# Fitting a minibinder to an OmpR/PhoB-type domain

How do you cover a hydrophobic patch that lies among lysines, arginines and glutamines? A binder must bury the nonpolar surface while leaving the polar groups either a partner or access to water. That is the problem posed by this site on an OmpR/PhoB-type domain-containing protein from Hyphomicrobiales.

Target: MTLRDDLIAKLEAENDELRARCRALEEVLGFTFEAPPQFGFTRNETVIFGLLLKQKLVMRTSMMDALYLHKQDEAQIKIVDVWVCKMRRKLRPYGIAIQTQWGQGYFLPPASKAIAQGLLDDARAA

Starting 64-residue minibinder: SEIEEIEDILDEIYMILMFRVFELRDEIAAGEPGIEEKIEELKRVKRIMDEILKILFKLMKENQ

All structures and binding effects here are computed, not measured.

The binder presents two helices. Helix 1 offers acidic residues to target K86 and R89, and hydrophobic ones to target L69, I79 and W83. Helix 2 lies along target K78, I79, V82 and C85. Each round makes one or two swaps in the working design, the best so far, and only predicted improvements are carried forward.

## The helical faces

Round 1. Upon Y14K, the complex is predicted to form far less readily. Binder Y14, on helix 1, rests against target I79, and with lysine there the binder has no reliable placement. Trading a ring for a positive charge probably suits this nonpolar spot poorly.

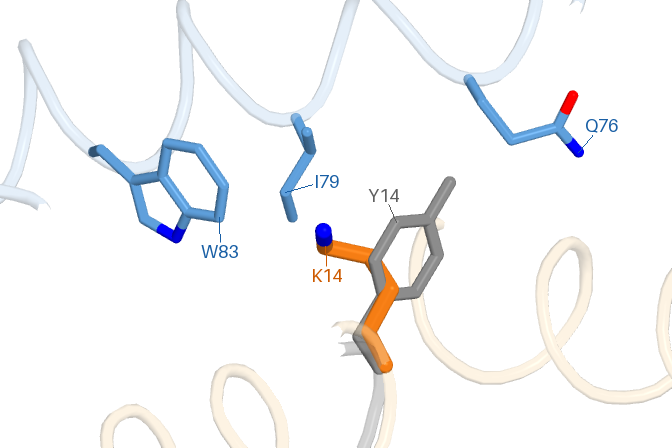
Binder Y14K, with the old side chain gray, the new one orange, and target Q76, I79 and W83 blue. Each close-up shows one of several predicted models, with close polar atoms joined by dashes; the text follows the consensus of the predictions, so the two can differ.

Round 2. D8E+L56I on the binder sends predicted binding down. Binder D8 forms a salt bridge with target K86 and binder L56 touches target V82, but the variant's position is uncertain. Both swaps preserve chemistry, so length or branching may matter, though neither can be blamed alone.

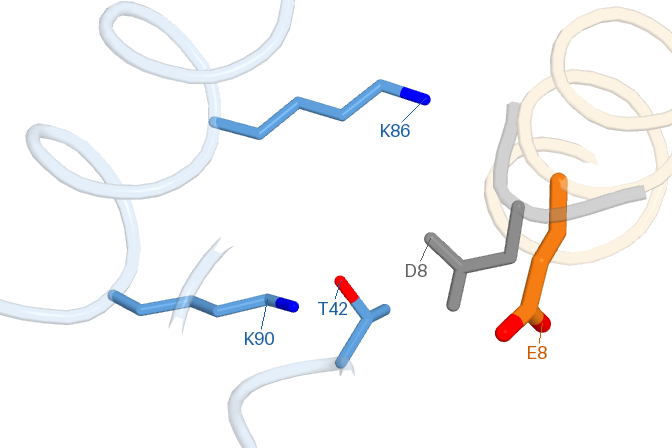
Binder D8E beside target T42, K86 and K90.

Round 3. When M60L is introduced, predicted binding improves. Near the end of helix 2, leucine keeps methionine's contacts with target V82 and C85 and adds K86, while binder E4 gains packing and a salt bridge with target R89. The branched, less flexible side chain seems to fit more snugly. M60L joins the working design.

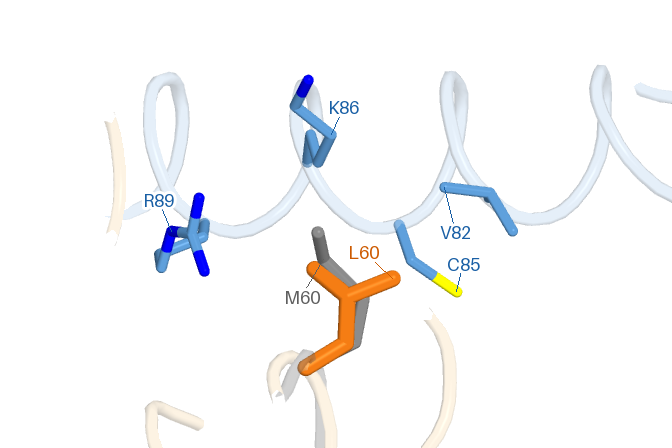
Binder M60L among target V82, C85, K86 and R89.

## Charges around the patch

Round 4. Upon E12D+K46E, the modelled complex forms about as readily. Binder position 12 has no lasting contact either way. Binder 46 gives up a salt bridge with target D73 and only grazes Q76, which suggests that this bridge contributes little.

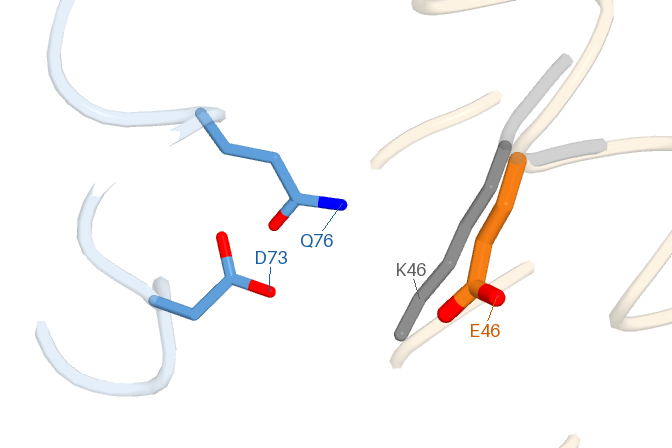
Binder K46E near target D73 and Q76.

Round 5. With L60E, computed binding is down against the working design. Glutamate still touches target C85 and K86 and adds a salt bridge with R89, but loses V82. Nonpolar cover of that valine appears to be worth more than the new charge pair.

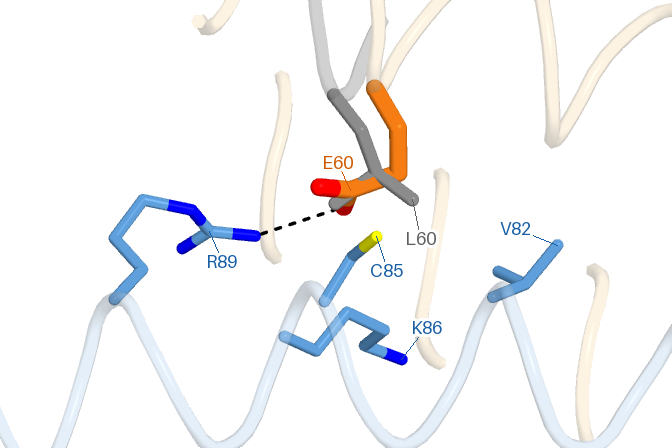
Binder L60E among target V82, C85, K86 and R89.

Round 6. When D11W is introduced, predicted binding weakens greatly. On helix 1, binder D11 hydrogen-bonds to target W83 and pairs with K86, whereas the variant finds no convincing arrangement. Tryptophan removes the charge and may be too bulky for the space.

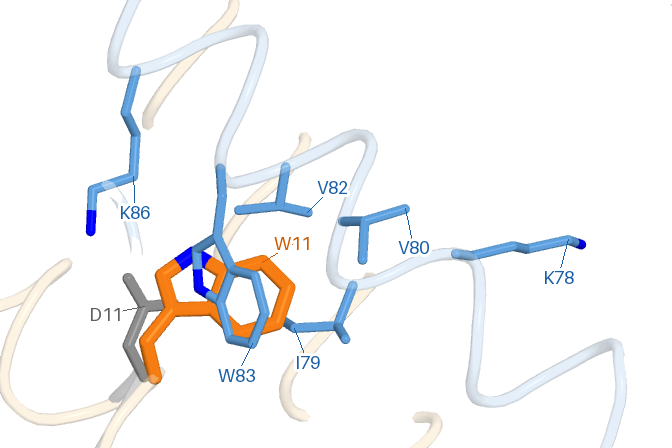
Binder D11W facing target I79, V82, W83 and K86.

## The middle of helix 2 and the flanks

Round 7. Upon L53I, the complex is expected to form about as readily. Leucine, midway along helix 2, touches target K78 and I79, while isoleucine retains only I79. That nonpolar contact may be sufficient. The working design keeps L53.

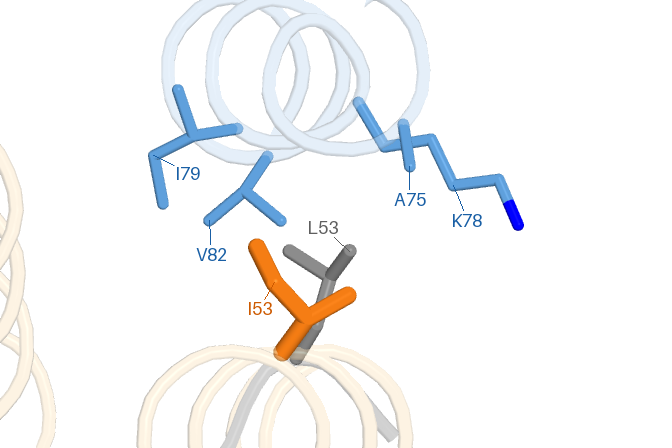
Binder L53I near target A75, K78, I79 and V82.

Round 8. E23F+F57Y brings predicted binding down. Binder F23 reaches target L18, where glutamate had no stable partner. Binder Y57 keeps phenylalanine's contact with target V82 but loses D81. Meanwhile, binder M18 gains target W83, and binder F22 leaves target L69 and Q72. The losses may outweigh the gains, but either swap could be responsible.

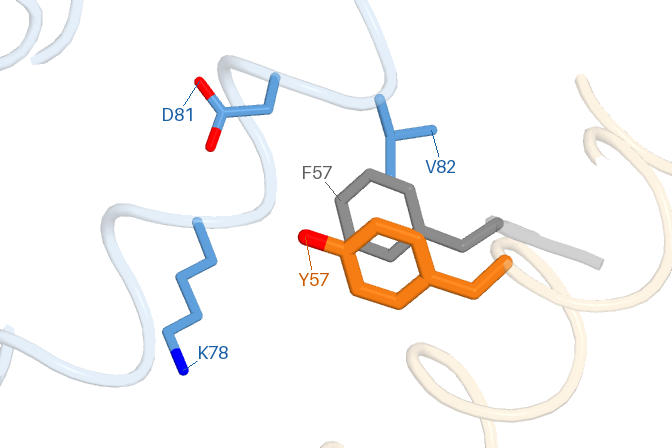
Binder F57Y beside target K78, D81 and V82.

Round 9. When E23Y is introduced, modelled binding is essentially unchanged. Neither side chain engages the target consistently from this helix 1 position. Tolerance of a ring here casts some suspicion on F57Y in round 8, without settling the matter.

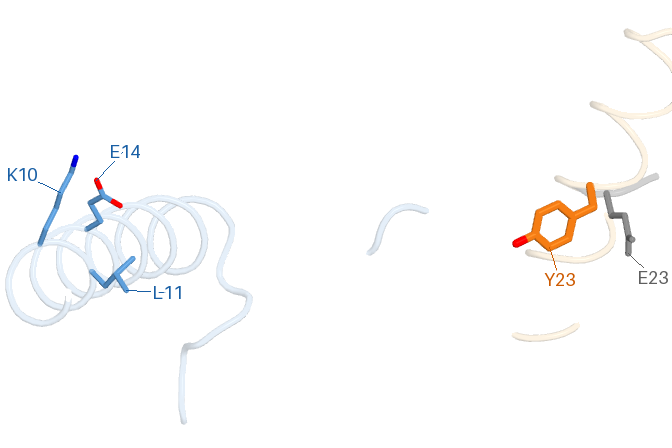
Binder E23Y with target K10, L11 and E14.

Round 10. Upon E7R+L53H, the predicted complex forms much less readily. Binder E7 pairs with target R89 and binder L53 lies against target K78 and I79; the variant cannot be placed with confidence. Repulsion between arginines, a polar ring on a nonpolar surface, or both could explain this.

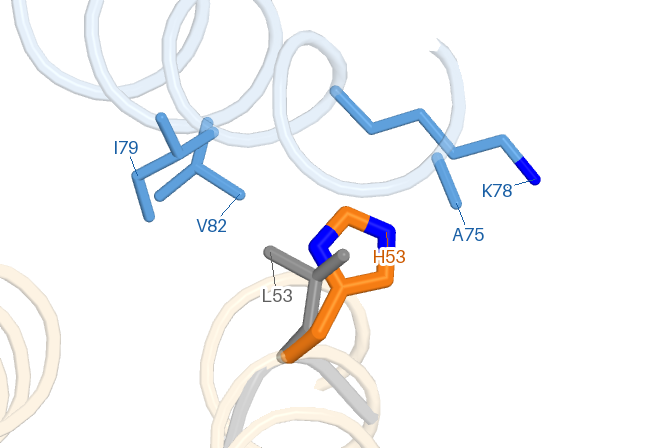
Binder L53H near target A75, K78, I79 and V82.

Round 11. With D8E+N63S, expected binding falls. Binder position 8 goes from a salt bridge with target K86 to a marginal contact, while binder 63 goes from brushing target R89 to hydrogen-bonding with it. Both variants containing D8E fare worse, hinting that the shorter acid fits better, although neither isolates it.

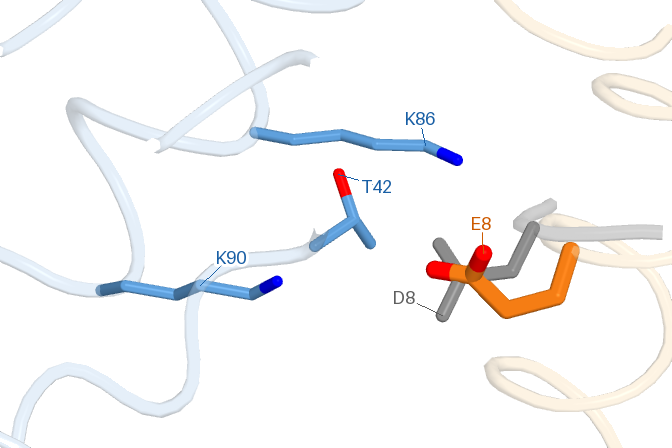
Binder D8E with target T42, K86 and K90.

## The target's loop and central helix

Round 12. When F22V is introduced, computed binding improves. Late in helix 1, phenylalanine touches target loop residues L69, K71 and Q72; valine keeps only L69. Binder M18 now reaches target W83 and binder V21 reaches target Q72, though binder E4 loses its packing against target R89. A smaller side chain may let its neighbours settle closer. F22V is kept.

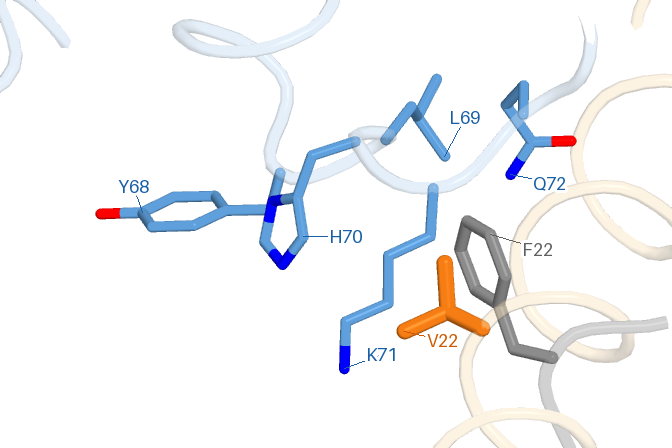
Binder F22V beside target L69, K71 and Q72.

Round 13. Upon L56Y, the modelled complex forms far less readily. Tyrosine adds target I79 to leucine's contact with V82, and binder V22 gains target K71. However, binder Y14 loses its hydrogen bond to the target Q76 backbone, and binder M15 and V21 lose target N44 and Q72, respectively. A large ring on helix 2 may push helix 1 out of position.

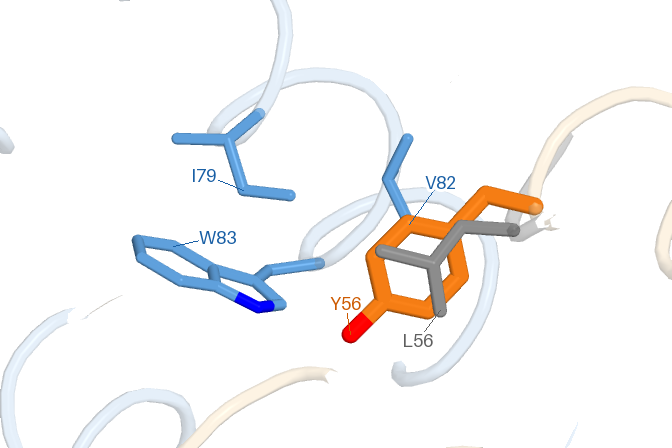
Binder L56Y facing target I79, V82 and W83.

Round 14. D8P+Y14T takes predicted binding down. Binder P8 loses the salt bridge to target K86, and proline may distort the helix. Binder T14 keeps target I79 but loses tyrosine's packing and hydrogen bond with Q76. Binder M18 and L53 shift partners, and binder E7 loses its bridge to target R89. The two swaps' effects cannot be separated.

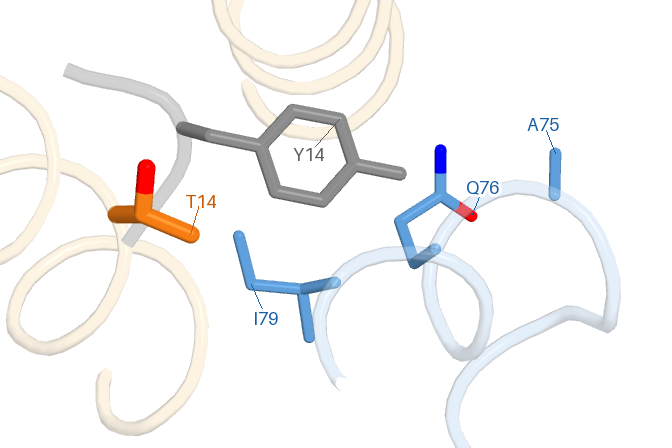
Binder Y14T near target A75, Q76 and I79.

Round 15. When D11I+V22G is introduced, predicted binding improves greatly. At binder 11, polar links to target W83 and K86 give way to packing against I79, V82, W83 and K86. Binder E7 gains a salt bridge to target K86, and binder E4 gains one to target K90. Binder G22 gives up target L69 and only skims Q72, and binder Y14 and M18 lose hydrogen bonds. Isoleucine plausibly fills a hydrophobic hollow while nearby acids satisfy the lysine, but glycine's share is unknown. Both swaps are kept.

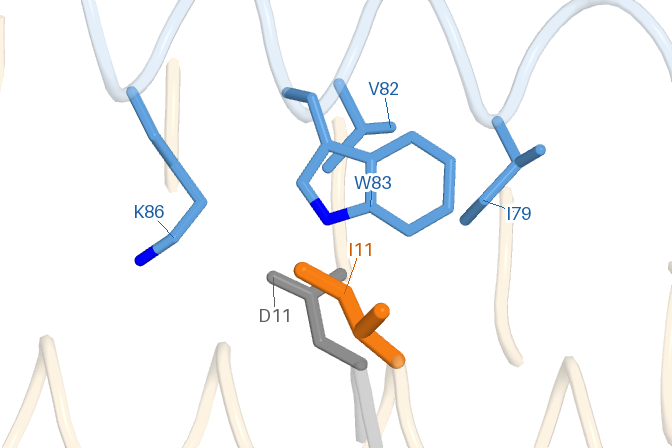
Binder D11I facing target I79, V82, W83 and K86.

Round 16. Upon I11F, the complex is predicted to form far less readily. Isoleucine's fit against target I79, V82, W83 and K86 gives way to an uncertain placement of the binder. Together with D11W, this suggests that the hollow cannot accommodate an aromatic ring.

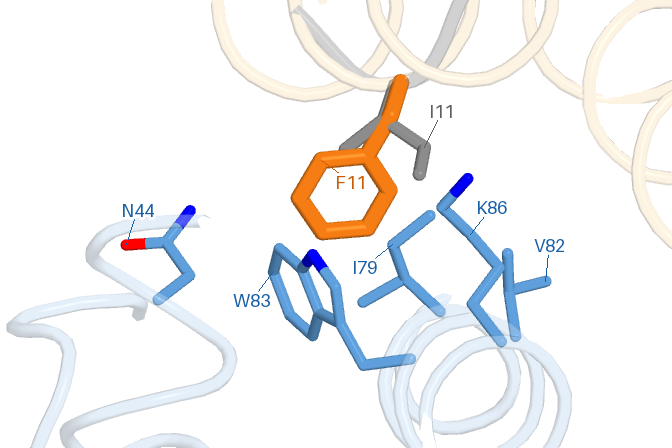
Binder I11F among target N44, I79, V82, W83 and K86.

## The whole interface

The best design carries D11I+F22G+M60L relative to the start and is predicted to bind far better, with a confidently modelled interface.

Final sequence: SEIEEIEDILIEIYMILMFRVGELRDEIAAGEPGIEEKIEELKRVKRIMDEILKILFKLLKENQ

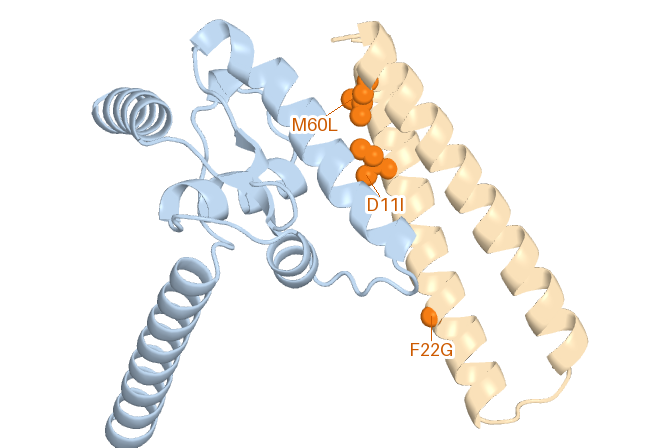
The final complex, with the target pale blue, the binder pale orange and side chains that differ from the start as orange spheres.

The predictions favor a core of medium-sized aliphatic side chains: binder I11 against target I79, V82 and W83, leucine or isoleucine at binder 53 against target I79, and binder L56 and L60 over target V82. Binder Y14 and F57 supply rings worth retaining, while binder M15 and M18 cover target L69. Beside the target's loop, binder 22 does better small.

Around this core, the predictions favor acids at binder 4, 7 and 8, facing target K86, R89 and K90. Binder 12, 23 and 46 look more permissive. They disfavor aromatic rings at binder 11 and 56, lysine at 14 and glutamate at 60, even where such a swap adds a contact of its own.